Client: What surface of the target, a DUF488 family protein, does this minibinder cover?

Target sequence: MAAIRIKRVYDQYSGDDGYRVFVEKLWPRGIKKEDLKMDLWAKDLAPSDDLRRWYSHDPEKWDEFRKRYRKELCSKKQLEDLRKVENLTLLVASKSELNGAAVIKEILEGWDDFEDFCSSVRGDQIMNRSHIDD

Starting binder: DILTLEEYERKLLEARRSYILQVEDAKERHRYFVRRAREEGRRTGDYPAARELVQILDRIFEATLKALEENYPEDLPEDRRMLEAGLAAAQ

Predicted complex (target, then binder):
Amino acid sequence: MAAIRIKRVYDQYSGDDGYRVFVEKLWPRGIKKEDLKMDLWAKDLAPSDDLRRWYSHDPEKWDEFRKRYRKELCSKKQLEDLRKVENLTLLVASKSELNGAAVIKEILEGWDDFEDFCSSVRGDQIMNRSHIDD
Amino acid sequence: DILTLEEYERKLLEARRSYILQVEDAKERHRYFVRRAREEGRRTGDYPAARELVQILDRIFEATLKALEENYPEDLPEDRRMLEAGLAAAQ
């Protein structure tokens, strides 16, 4: 896996950015649509609206946000696709370093850990269904 | 805040132009990355890996076109509300 960078949409475009992935649901304020260069608008990878509103970039909620967001991402096949694409730049609008792109970068850089986490989540769901049925 | 009909119509045209430019840029970048994937396949001889990457790039391209379409609403809802406010104030 080549390097993964995070940049703000307001940062200067660089030819070295490689494959540019915008990881938010909403178009950034103050950016003309023609000015944001991207190869993938990954709206489906962005946090759910409920999770985003609950988090509101509150640093005290970061650990719980990260956990819930990783769980949401377990069903997203697009992450597997991104593992195959060299030289990624994840684009965000937020000034906070505690953002969704940071979680995605962590997942892509630690894929085996993420797969173990998702297997645990899936196993918990199966066990819960068995207990309910019993 | 309010908008006149002329201001609203101008905003619609700008949004359409931006959408068209974004779609054309996405097509250009997609062709570039697909070409690179095929060149790498020829260079390495690993045609199955190149084919898989092209399929991935195609899926990503389709998702991006869908996201762009969803971002270009036919009526610019926020601006439409401002137009409606202006029309109501004129009565």

Consultant: Its first two helices cover a patch where the target's Y19, L40 and W41 lie among charged residues, including K33, D39, K43, D81 and K84. The structures and binding effects here are computational predictions, with no experimental measurements behind them.

Client: What does F33A, in the binder's first helix, do?

Consultant: It is predicted to weaken binding. The binder's F33 rests against the target's Y19 and D39, and with alanine no reliable complex emerges. Losing the ring probably leaves that surface uncovered.

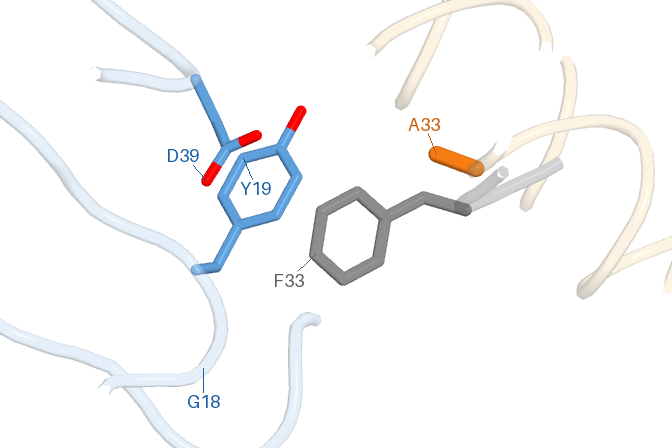
F33A beside the target's G18, Y19 and D39, with the old side chain gray, the new one orange and target residues blue. Each close-up shows one of several predicted models, with close polar atoms joined by dashes; the text goes by what most predictions agree on, which may be fewer bonds.

Client: And I56M, in the second helix?

Consultant: Predicted binding is much weaker. Isoleucine lies against the target's D81 and K84, whereas methionine leaves the binder's placement uncertain. A compact, branched side chain may fit better than a flexible one.

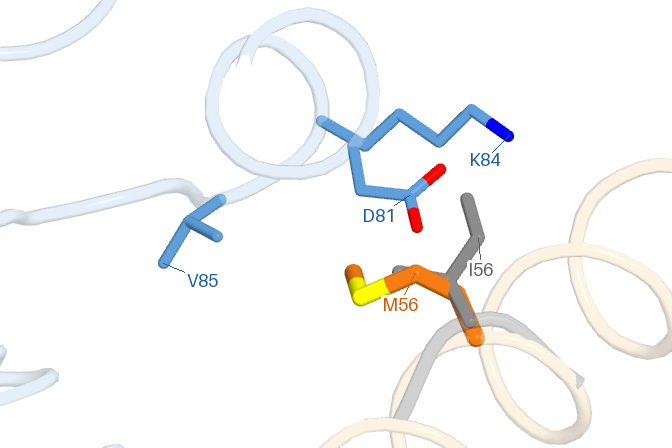
I56M with the target's D81, K84 and V85.

Client: What about R59G, along the same helix?

Consultant: That is predicted to be harmful. Arginine forms a salt bridge with the target's D81, and glycine yields no dependable binding arrangement. It removes the charge and may also loosen the helix.

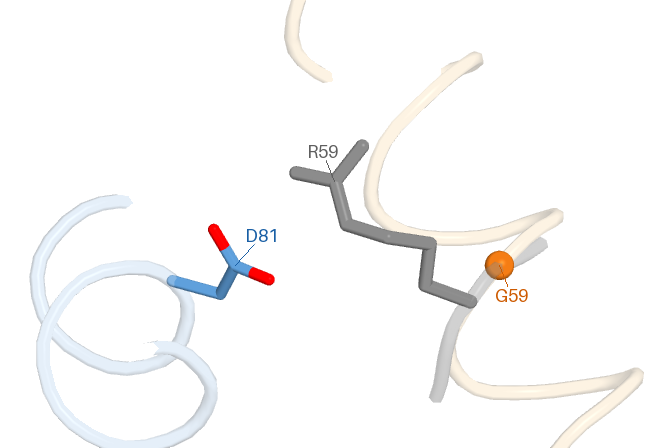
R59G with the target's D81.

Client: How does E70I fare, late in that helix?

Consultant: It comes out far behind in the prediction. Glutamate pairs with the target's K43, which isoleucine cannot do, and the binder has no convincing placement. The parent remains the starting design.

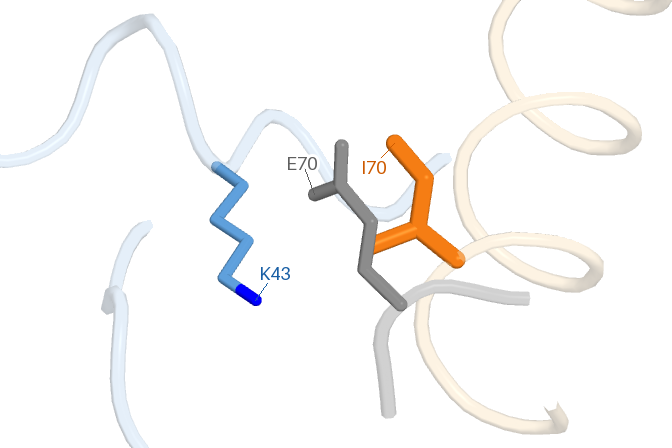
E70I with the target's K43.

Client: Back in the first helix, what about F33W?

Consultant: It is predicted to strengthen binding greatly. Tryptophan keeps the contacts with the target's Y19 and D39, reaches G18 and hydrogen-bonds to D39. A broader ring with a hydrogen-bond donor seems to suit this partly polar spot.

Elsewhere, the binder's Q22 gains contact with the target's W27. The binder's D25 loses its salt bridge to K37, and its R29 and T64 lose hydrogen bonds to the backbone of G18 and D39, respectively. This candidate becomes the parent.

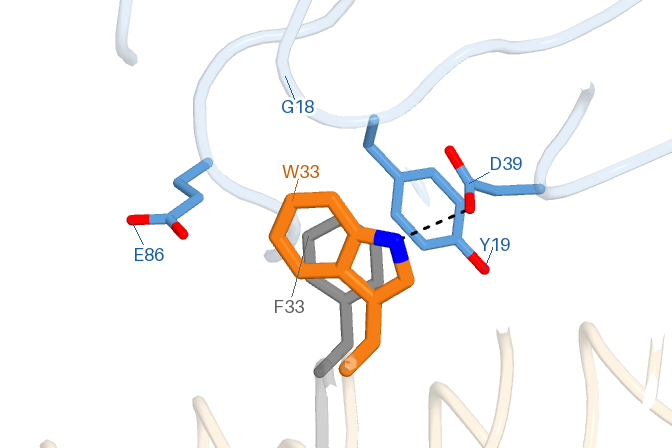
F33W with the target's G18, Y19, D39 and E86.

Client: What does I56K do to that parent?

Consultant: It is predicted to be very harmful. Isoleucine's fit against the target's D81 and K84 gives way to an uncertain complex. Lysine might be repelled by K84, but neutral methionine also fares badly, so shape is the likelier common cause.

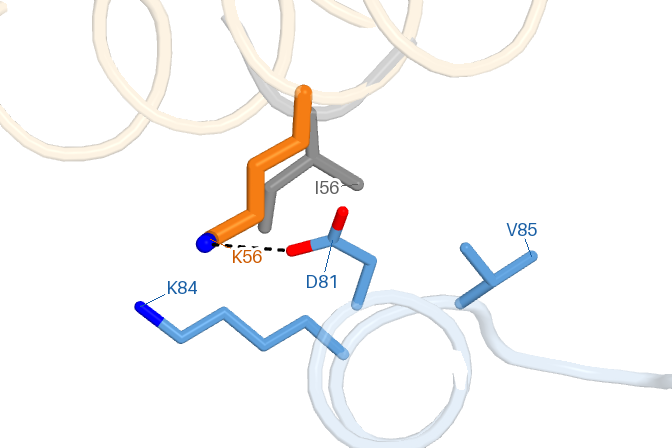
I56K with the target's D81, K84 and V85.

Client: And E70Q?

Consultant: Predicted binding is about the same. The salt bridge to the target's K43 dwindles to a glancing contact, while the binder's Q22 and Y72 lose touch with the target's W27 and K33, respectively. The charge appears dispensable, but the parent keeps glutamate.

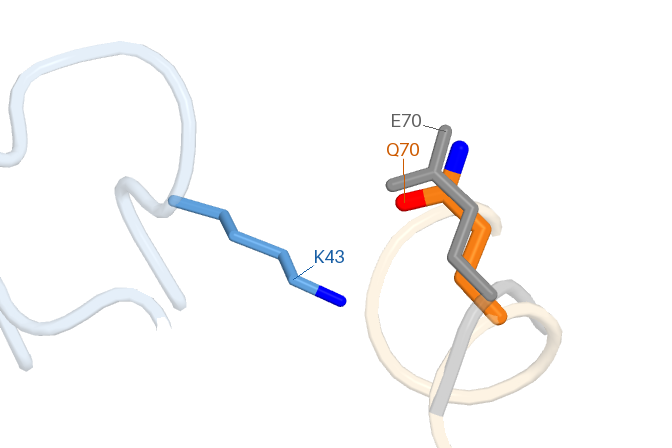
E70Q with the target's K43.

Client: What about E70V?

Consultant: This candidate comes out behind in the prediction. Valine only grazes the target's K43, as glutamine does, so the missing salt bridge cannot be the whole explanation. Valine and isoleucine are both nonpolar and branch near the backbone, which may suit this helical position poorly.

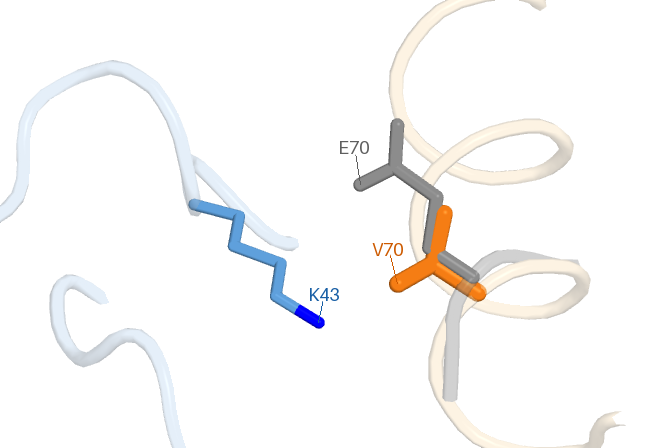
E70V with the target's K43.

Client: How about E52W, early in the second helix?

Consultant: It is predicted to weaken binding. In this parent glutamate only brushes the target's K84, while tryptophan lies against it. The binder's L21 also meets the target's E34, and its T64 regains the hydrogen bond to D39's backbone. These added contacts do not explain the setback.

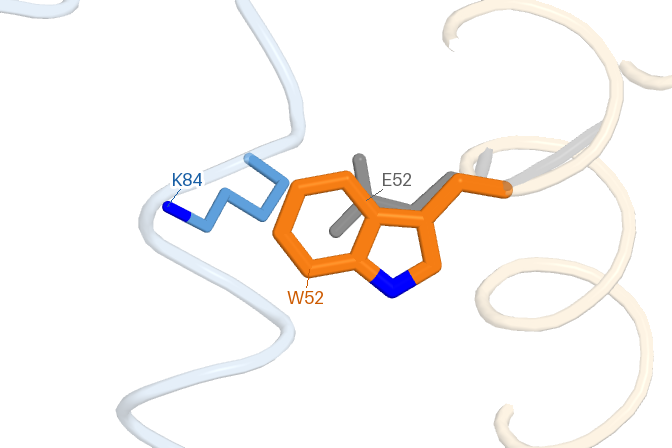
E52W with the target's K84.

Client: And L57Y, further along?

Consultant: It is predicted to be harmless, without a clear gain. Leucine and tyrosine both lean on the target's Y19, so the ring seems to add little. Leucine stays.

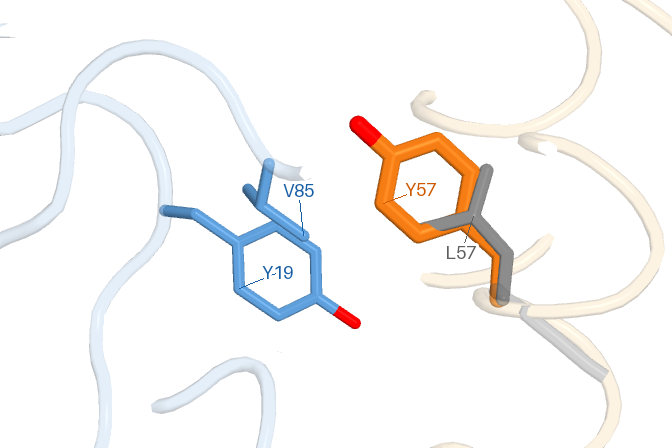
L57Y with the target's Y19 and V85.

Client: What does Q22E do in the first helix?

Consultant: Predicted binding is far weaker. Glutamine touches the target's W27 and K33; glutamate forms a salt bridge with K33 but lets go of W27. The binder's T64 also loses its hydrogen bond to the backbone of the target's W41, while its A67 and L68 lose contact with K43 and W41, respectively. The new charge pair may shift the binder at the second helix's expense.

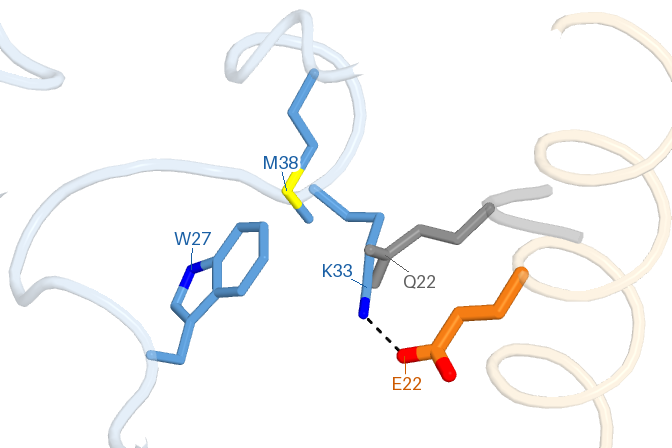
Q22E with the target's W27, K33 and M38.

Client: What about I60F, midway along the second helix?

Consultant: That is predicted to be helpful. Isoleucine touches the target's Y19 and L40, and phenylalanine keeps both while reaching Q78, D81 and L82. The ring probably fills space between the target's strand and helix. Although the binder's Y72 loses contact with the target's K33, this candidate becomes the parent.

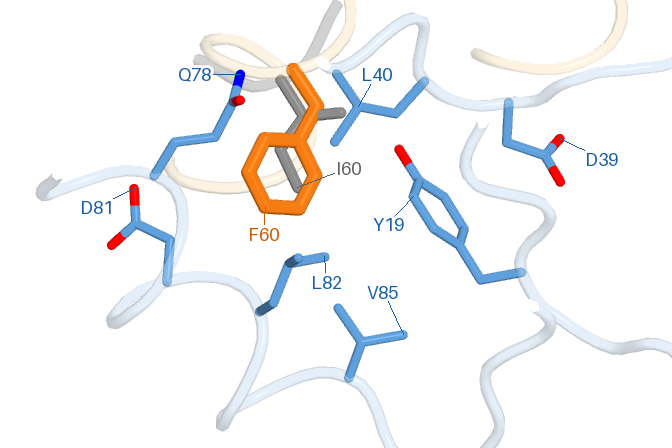
I60F with the target's Y19, D39, L40, Q78, D81, L82 and V85.

Client: And R10Q, in the first helix?

Consultant: The prediction is essentially unchanged. Neither side chain makes lasting contact with the target, which probably explains the tolerance. The parent keeps arginine.

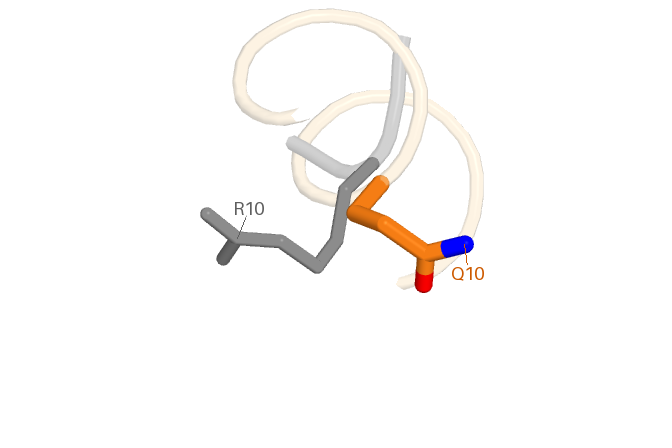
R10Q, with no target residue close enough to draw.

Client: How does Y47E fare, in the second helix?

Consultant: It comes out about level in the prediction. Neither residue steadily engages the target. The binder's Y72 regains contact with the target's K33, without evident benefit, and the edit is not kept.

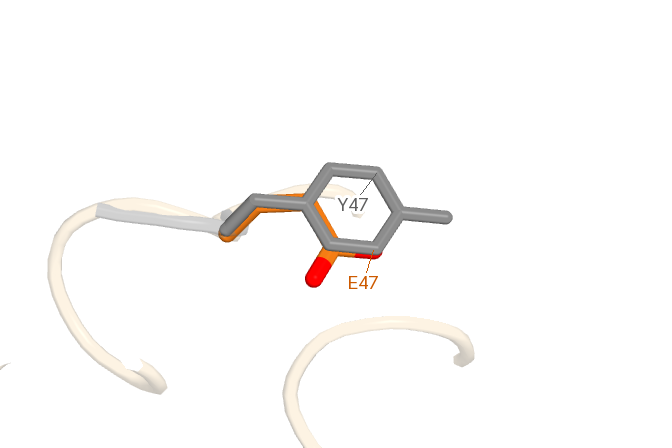
Y47E, with no target residue near enough to show.

Client: What about D58N, in the same helix?

Consultant: It is predicted to be neutral. Neither aspartate nor asparagine holds a contact with the target, so the charge seems to matter little. The parent stands.

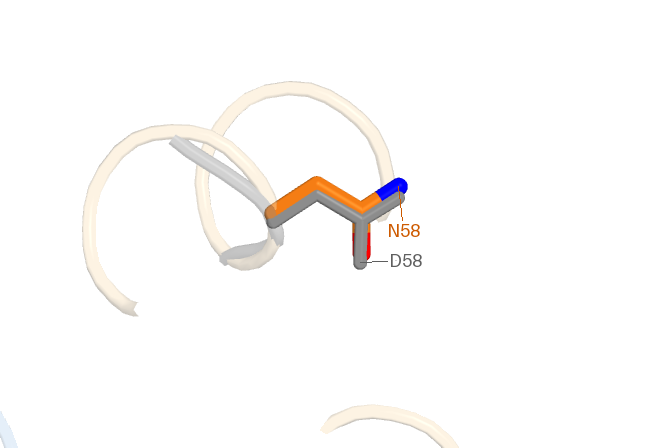
D58N, with no target residue within drawing range.

Client: And S18A, in the first helix?

Consultant: Predicted binding hardly changes. Serine skims the target's K33 and alanine sits more closely against it, while the binder's R29 loses contact with the target's K37. The effects may offset each other, and serine stays.

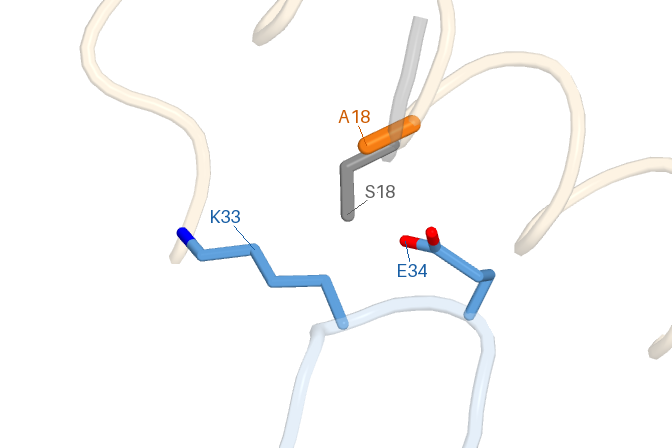
S18A with the target's K33 and E34.

Client: Which design is best overall?

Consultant: The one carrying F33W and I60F. Its interface is confidently modelled, and its predicted binding is much stronger than the starting design's.

Final binder: DILTLEEYERKLLEARRSYILQVEDAKERHRYWVRRAREEGRRTGDYPAARELVQILDRFFEATLKALEENYPEDLPEDRRMLEAGLAAAQ

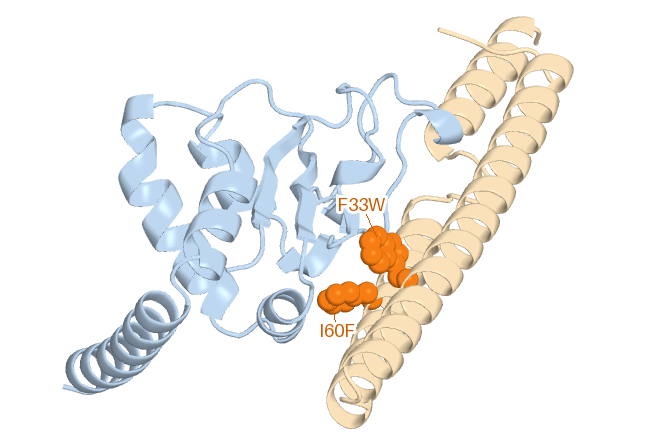
The final complex, with the target pale blue, the binder pale orange and side chains that differ from the start as orange spheres.

Client: So what does this target want from a binder?

Consultant: The predictions favor large aromatic side chains around the target's Y19. Tryptophan at binder position 33 covers G18, Y19 and D39, while phenylalanine at 60 spans from Y19 and L40 to the helix bearing L82.

Around these, they favor compact isoleucine at binder position 56, arginine at 59 facing the target's D81, neutral glutamine at 22, and polar glutamate or glutamine at 70. The binder's R29 also pairs with the target's D39, and its T64, A67, L68 and N71 gather around the target's W41, though no candidate edits them. Binder positions 10, 18, 47, 57 and 58 tolerate the edits tried.

The predictions argue against alanine at binder position 33, long flexible side chains at 56, glycine at 59, and valine or isoleucine at 70. They also disfavor glutamate at 22 and tryptophan at 52, where a new salt bridge or closer contact comes with weaker predicted binding.